Client: How does a binder grip a surface of β-strands and short loops, where small polar side chains mix with hydrophobic ones? That is the problem posed by this Ig-like domain-containing protein from Pseudomonas, possibly one domain of a longer chain. My binder is a nanobody.

Target: MTAQVKALAAPELKEAEHGVLHVGKLEGPATGLVHTYPNQAERDVVTLSVKTSTGNSFEADTVVTAAGVGKPVTFAIPKDVFEKKLVPGASVKLYCTVTDDAGNSSASPSLTVQLKL

Starting nanobody: QVQLVESGGGSVQAGGSLRLSCAASGQLSNFGNVGWFRQAPGKEREGVAALNVIDGKTYYADSVKGRFTVSLDNAKNTVYLQMNSLKPEDTALYYCAAGFAIPPYVDYSESYGYWGQGTQVTVSA

Predicted starting complex, target first:
Amino acid sequence: MTAQVKALAAPELKEAEHGVLHVGKLEGPATGLVHTYPNQAERDVVTLSVKTSTGNSFEADTVVTAAGVGKPVTFAIPKDVFEKKLVPGASVKLYCTVTDDAGNSSASPSLTVQLKL
Amino acid sequence: QVQLVESGGGSVQAGGSLRLSCAASGQLSNFGNVGWFRQAPGKEREGVAALNVIDGKTYYADSVKGRFTVSLDNAKNTVYLQMNSLKPEDTALYYCAAGFAIPPYVDYSESYGYWGQGTQVTVSA
């Protein structure tokens, strides 16, 4: 079997610094970045998944177009995803998946970020 | 659960102007993209204008550049499409859309998860 594997890096949370997101400093949505990946192709479906330790979740997807091949994919993550039920010690995990047009899926490792006000 | 509701459609003679509005039940500032699409009878839906909520950049289909302007008023939680120098080929059902993905290309309907019901624009010769 020679199926193509999409080796995915963990997504980036751009507003995090040193593994911490200061939720009170966000002035709008946070930015989840899915890096370009080997064998990125038109019609790949890229999904970003976000889950906090306090039970909030967010998921969004998009499709890679011909012009988007070789480029990262960026998602706005609403501030409320981090802000609701925020308690000391809360964290968020982010990961991405890619599903090609044949239905084959790959998942990234998770990024874990600590949440502070 | 965000609902988008368009208004401002109607009939106008060629050369005229209309301003479409799209009101949202949730904060539009939480999205990555807001934009406008249209569908004429017997045609595929096409992108008209888009706005990147993060950096404010705007994008237009070639057929409307210089005539249409998209904008976002965060205080009113409303997206606008100002349509000037209207032509009969602009006749279509116009949809407001919002989504979280941020590629800059206007024709990315798959990047929008939330859609209005549409408002009709009819331009007579």
């Amino acid at each position: 079997m020679t199926a193509q594997v999409k080796a995915l890096a963990a997504p980036e949370l751009k507003e995090a610094e040193h593994g911490v997101l200061h939720v009170g400093k966000l002035e709008g949505p946070a930015t989840g970045l899915v890096h370009t990946y080997p064998n990125q192709a038109e019609r790949d479906v890229v999904t970003l998944s976000v889950k906090t330790s306090t039970g909030n979740s967010f998921e969004a997807d998009t499709v890679v177009t011909a012009a988007g091949v070789g480029k990262p994919v960026t998602f706005a993550i609403p501030k409320d995803v981090f802000e609701k039920k925020l308690v000391p010690g809360a964290s968020v995990k982010l990961y991405c998946t890619v599903t090609d047009d044949a239905g084959n899926s790959s998942a990234s490792p998770s990024l874990t970020v600590q949440l502070k006000l | 659960q965000v609902q988008l509701v368009e208004s401002g459609g109607g009939s106008v003679q060629a050369g005229g102007s209309l301003r479409l509005s799209c009101a949202a039940s949730g904060q539009l500032s939480n999205f990555g993209n807001v934009g406008w699409f249209r569908q004429a009878p017997g045609k595929e839906r096409e992108g008209v204008a888009a706005l990147n909520v993060i950096d404010g950049k705007t994008y237009y289909a070639d057929s409307v550049k210089g005539r249409f302007t998209v904008s976002l008023d965060n205080a009113k939680n409303t997206v606008y499409l100002q349509m000037n120098s209207l032509k009969p080929e602009d006749t279509a059902l116009y949809y407001c859309a919002a989504g979280f993905a941020i590629p800059p290309y206007v024709d990315y309907s798959e990047s929008y998860g939330y859609w209005g019901q549409g408002t009709q624009v009819t331009v007579s010769a």

Consultant: Such a surface offers backbone groups for hydrogen bonding and nonpolar patches to cover. All the structures and changes in binding we discuss are predictions, not measurements. Numbering runs sequentially along each chain, without an antibody scheme.

CDR3 makes most of the starting interface. Its F100 lies against target F58, A60 and P78, and A101 against target T62 and F75. The backbones of binder F100 and I102 hydrogen-bond to those of target A76 and T74, respectively. Binder Y105, Y108, E110 and S111 meet the target between T62 and A67, while N30 in CDR1 touches target P78.

Client: What does P103L do in CDR3?

Consultant: That design is expected to be a stronger binder. The proline has no steady contact, and the leucine only grazes target T62, but binder Y105 gains a hydrogen bond to target T65. Removing proline's backbone constraint may let the loop settle differently. P103L is carried forward.

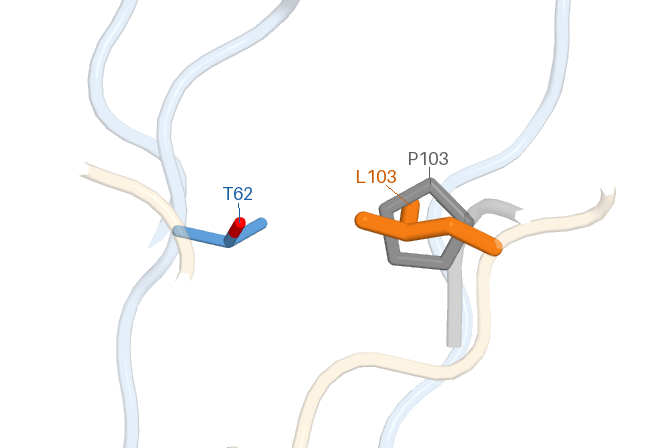
P103L near target T62, with the old side chain gray, the new one orange and target residues blue. The close-ups each come from a single predicted structure, whose polar contacts are dashed; the description keeps to bonds found in a majority of the models.

Client: And S111E?

Consultant: It is predicted to be very harmful. The serine hydrogen-bonds to target T62 and the backbone of V63, whereas the glutamate design has no reliable bound arrangement. A longer, charged side chain probably fits poorly so near the strand.

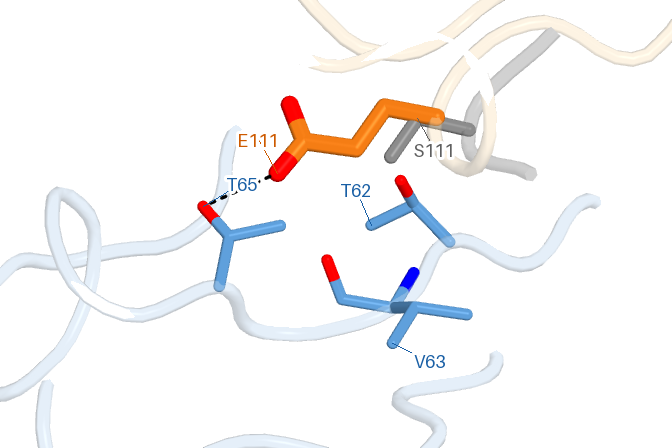
S111E with target T62, V63 and T65.

Client: How about Y105F/D107Y?

Consultant: We expect a much weaker binder. Binder Y105 hydrogen-bonds to target T65 and rests on T65, A67 and G68, while binder D107 only brushes target T62 and T65. The pair removes a hydroxyl and trades a charge for a bulky ring. The resulting complex is too uncertain to say which matters more.

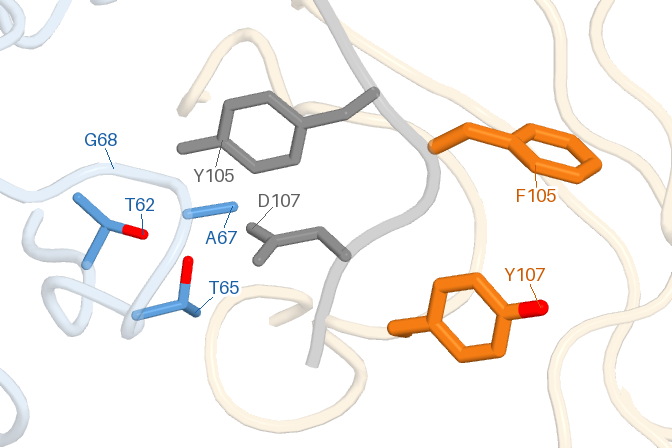
Y105F/D107Y with target T62, T65, A67 and G68.

Client: What if the change is Y105D?

Consultant: That is predicted to be harmless, though no gain. Aspartate keeps none of the tyrosine's steady contacts with target T65, A67 and G68, which suggests that they are dispensable. The best design so far still has only P103L.

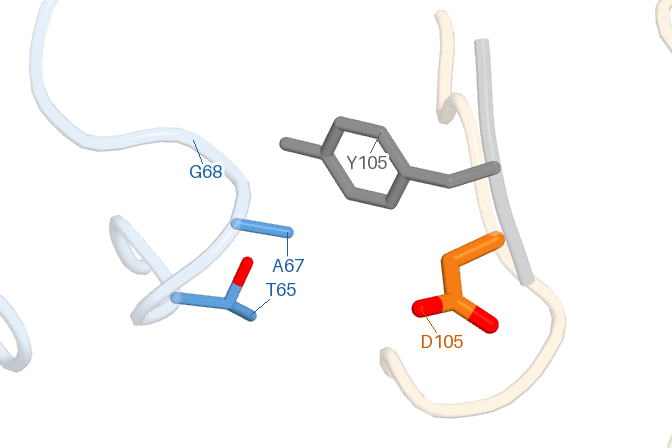
Y105D with target T65, A67 and G68.

Client: What about a positive charge, with S111R?

Consultant: A far weaker binder is expected. Arginine leans on target V63 but loses the serine's hydrogen bonds, and binder Y105 stops packing against target T65. Since both charges fare badly, this position may simply lack room for a long side chain.

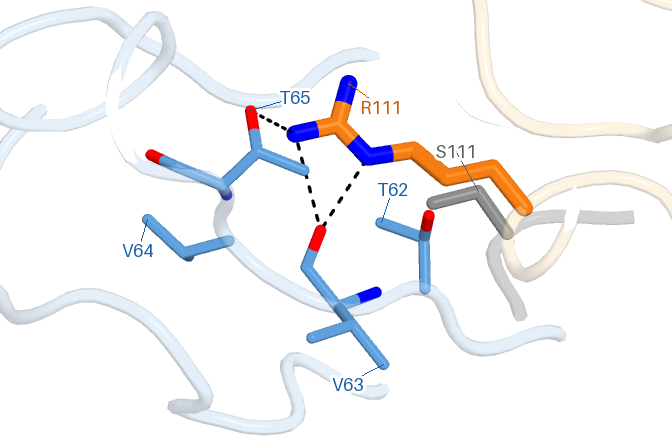
S111R with target T62, V63, V64 and T65.

Client: How does F100L fare?

Consultant: The change is predicted to be severely harmful. Phenylalanine covers target F58, A60 and P78 while its backbone bonds to A76. With leucine, the nanobody cannot be placed with confidence. Hydrophobicity alone seems insufficient, perhaps because a branched chain cannot substitute for a broad, flat ring.

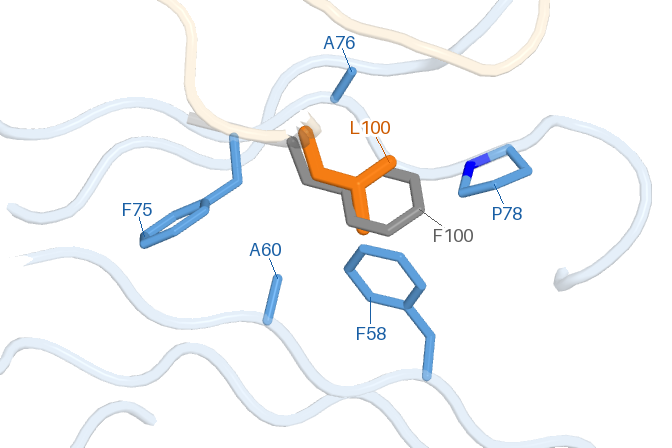
F100L with target F58, A60, F75, A76 and P78.

Client: And F100Y?

Consultant: This one is expected to be a stronger binder. Tyrosine preserves the ring's contacts and the backbone bond to target A76, and binder I102 gains another hydrogen bond to target T74. The new hydroxyl has no evident partner, so its benefit may be indirect. F100Y joins P103L.

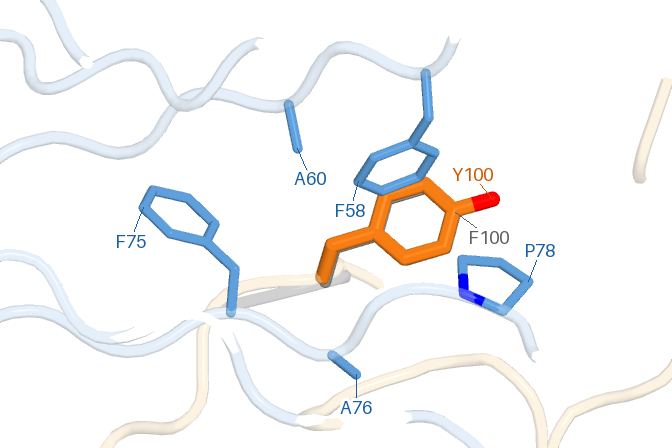
F100Y with target F58, A60, F75, A76 and P78.

Client: What does Y105F do by itself?

Consultant: It is predicted to be harmful. The ring stays on target T65 and A67 but loses G68 and the hydrogen bond to T65. Binder I102 also loses its extra bond to target T74, and binder Y108 its bond to target E42. Aspartate gave up the T65 bond at no cost, so the trouble may be a wholly nonpolar ring and its effect on the loop.

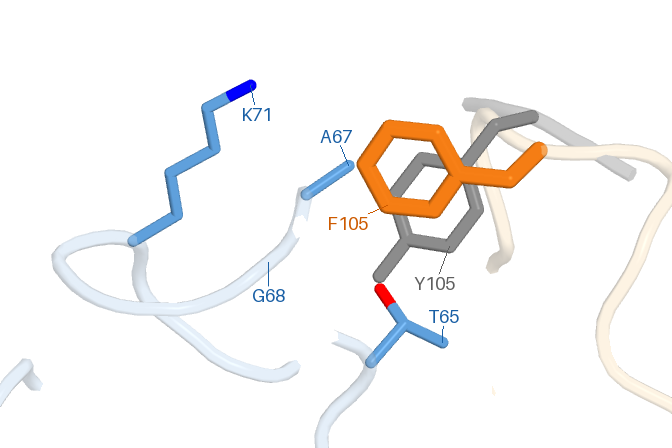
Y105F with target T65, A67, G68 and K71.

Client: Suppose we remove a charge with D107N?

Consultant: That should be harmless, with predicted binding about level. Aspartate's faint touch on target T65 disappears. Binder Y108 gains contact with target R43 and a hydrogen bond to the backbone of A66, and binder E110 forms a salt bridge with target R43. These additions bring no net advantage, and D107 stays.

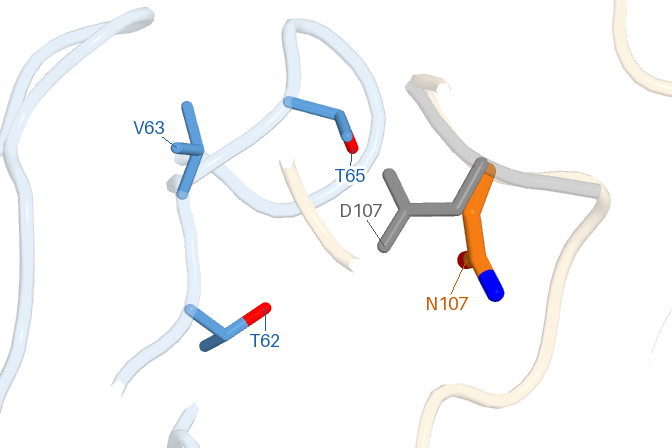
D107N with target T62, V63 and T65.

Client: What happens with I102W?

Consultant: The design is expected to be a much weaker binder. Isoleucine lies across target T74, F75 and A76. Tryptophan touches only T74, keeping the backbone pairing but losing the extra hydrogen bond. Binder S111 also loses its bond to target T62, although binder Y108 picks up target V63. The indole is probably too bulky to lie along this strand.

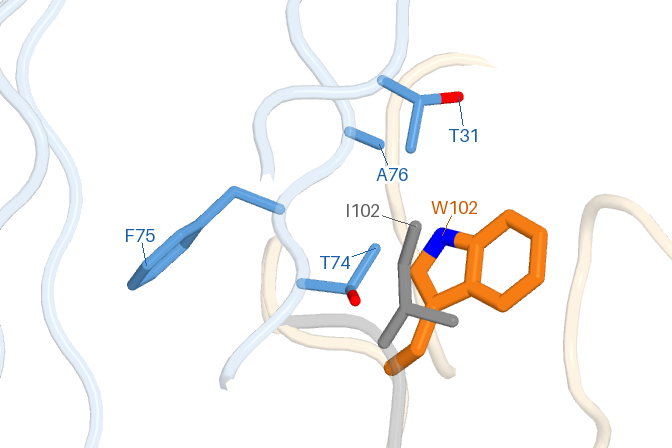
I102W with target T31, T74, F75 and A76.

Client: How about Y100K?

Consultant: It is predicted to be highly harmful, and no dependable complex emerges. A flexible, charged lysine is presumably a poor replacement for the ring on the nonpolar patch of target F58, A60 and P78.

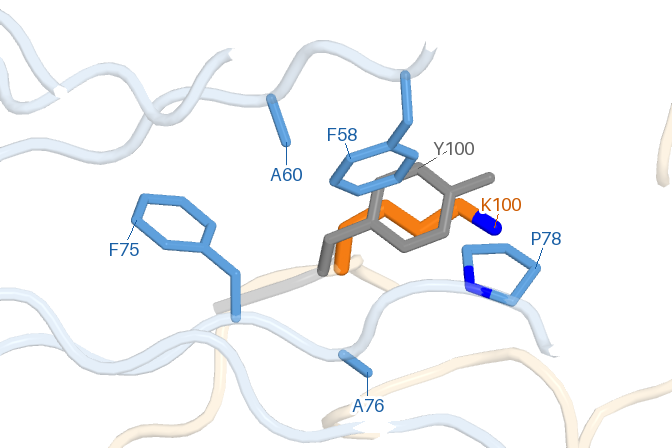
Y100K with target F58, A60, F75, A76 and P78.

Client: What comes of G99T/Y108P?

Consultant: Together they are predicted to be helpful. Position 99 has no steady target contact before or after. Proline at 108 keeps the tyrosine's contact with target T65 but gives up E42. The extra bond from binder I102 to target T74 also goes, as does the one from binder S111 to target T62, so contacts do not explain the gain. Both substitutions restrict the backbone and might stiffen CDR3, but neither can be credited alone. The best design so far is now G99T/F100Y/P103L/Y108P.

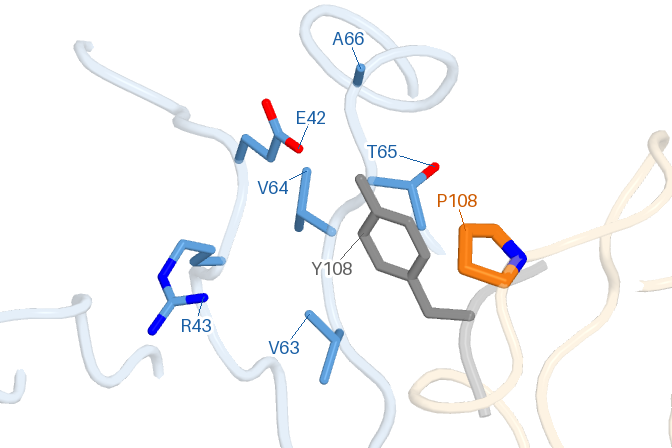
Y108P with target E42, R43, V63, V64, T65 and A66.

Client: And N30Y/D107E, which involves CDR1?

Consultant: A weaker binder is expected. Tyrosine at 30 keeps the asparagine's contact with target P78 and also reaches D80, while neither acid at 107 touches the target steadily. The contacts leave the loss unexplained, and either change could be responsible.

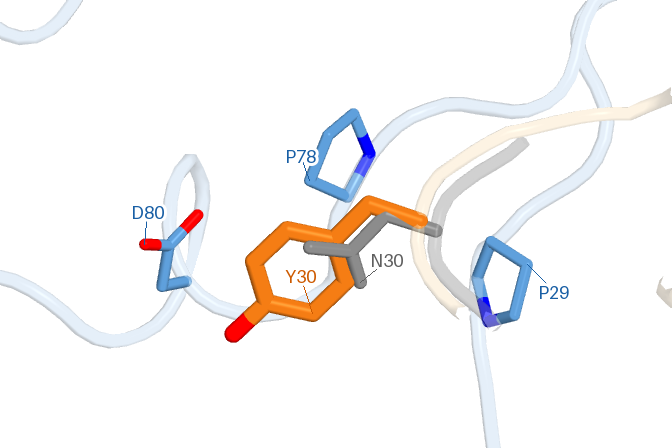
N30Y with target P29, P78 and D80.

Client: What about a neutral, polar side chain, with Y100Q?

Consultant: That is predicted to be very harmful. Glutamine retains the backbone bond to target A76 and touches F58 and A60, but misses P78. Binder E110 also comes off target V63. A slender amide probably covers this patch less well than a ring.

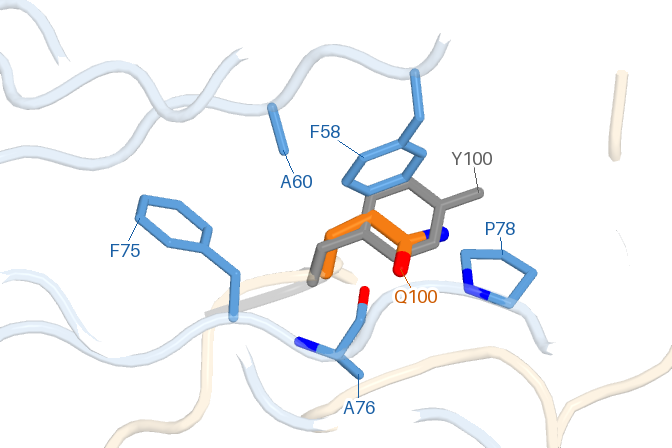
Y100Q with target F58, A60, F75, A76 and P78.

Client: How does Y100H/I102T compare?

Consultant: It is expected to be a far weaker binder. Histidine keeps the tyrosine's contacts and adds a hydrogen bond to the backbone of target A76. Threonine retains the backbone pairing with target T74 and adds a hydrogen bond to it, but loses isoleucine's packing on T74 and F75. The new polar bonds may not repay the loss of nonpolar surface, though the two effects cannot be separated.

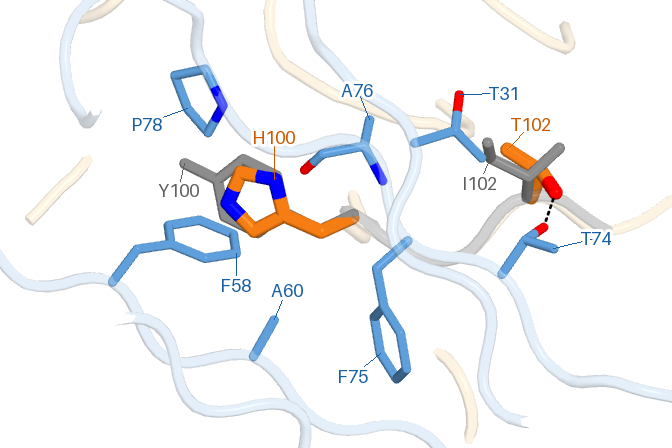
Y100H/I102T with target T31, F58, A60, T74, F75, A76 and P78.

Client: And A101N/I102L?

Consultant: The pair is predicted to be severely harmful, leaving the binding position uncertain. Beforehand, binder A101 nestles against target T62 and F75, and binder I102 against target T74 and F75. Asparagine may crowd the alanine's space, or leucine may suit strand pairing less than β-branched isoleucine does.

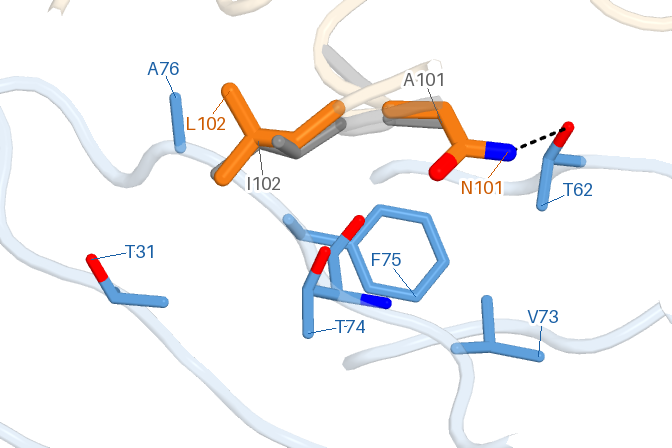
A101N/I102L with target T31, T62, V73, T74, F75 and A76.

Client: What does P104D/Y105G give?

Consultant: We expect a stronger binder. Binder P104 has no steady contact, and in the best design so far Y105 only skims target T65. Neither replacement touches the target steadily. Binder I102 regains target A76, while binder S111 loses its bond to the backbone of target V63. Aspartate and glycine are common in turns and may together suit this bend in the loop. Both are kept.

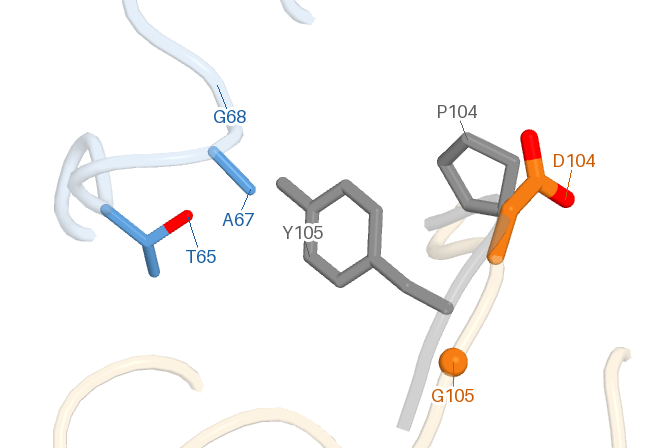
P104D/Y105G with target T65, A67 and G68.

Client: And a small side chain, with Y100S?

Consultant: It is predicted to be harmful. Serine keeps the backbone bond to target A76 but leaves F58, A60 and P78 untouched, again pointing to the value of the ring. The contacts do not explain why the penalty is milder than for glutamine, although the surrounding loop now differs.

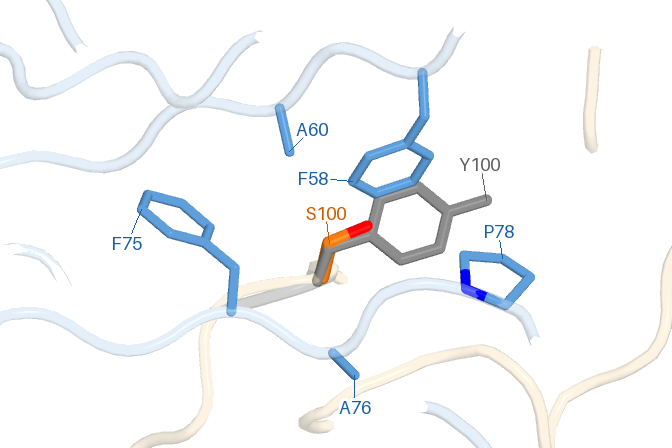
Y100S with target F58, A60, F75, A76 and P78.

Client: Which design is best overall?

Consultant: The one carrying G99T/F100Y/P103L/P104D/Y105G/Y108P. It is expected to be a much stronger binder than the starting nanobody, and its interface is modelled with confidence.

Final nanobody: QVQLVESGGGSVQAGGSLRLSCAASGQLSNFGNVGWFRQAPGKEREGVAALNVIDGKTYYADSVKGRFTVSLDNAKNTVYLQMNSLKPEDTALYYCAATYAILDGVDPSESYGYWGQGTQVTVSA

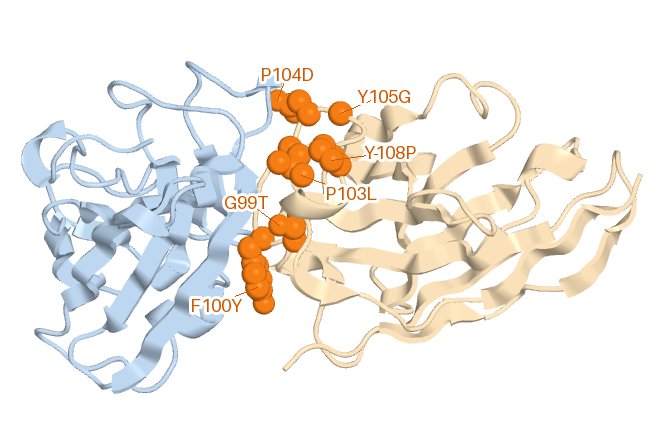
The whole final complex, with the target pale blue, the binder pale orange and side chains that differ from the start as orange spheres.

Client: So what does this target want from a binder?

Consultant: The predictions favor a CDR3 whose residues 100 to 102 run alongside target T74 to A76, held by backbone hydrogen bonds. Binder position 100 does best with a six-membered aromatic ring over target F58, A60 and P78, tyrosine ahead of phenylalanine. A small alanine at 101 suits target T62 and F75, though it is only varied in a pair, and isoleucine at 102 suits target T74, F75 and A76.

Around that core, the predictions favor keeping a small serine at binder position 111, beside target T62. Binder N30, P108 and E110 add contacts with target P78, T65 and V63, respectively. Binder positions 103 to 105 need little direct contact and seem to matter more for loop shape.

They disfavor leucine, lysine, glutamine or serine at 100, tryptophan at 102, phenylalanine at 105 and long, charged side chains at 111. Extra contacts or hydrogen bonds alone are no guarantee of stronger predicted binding.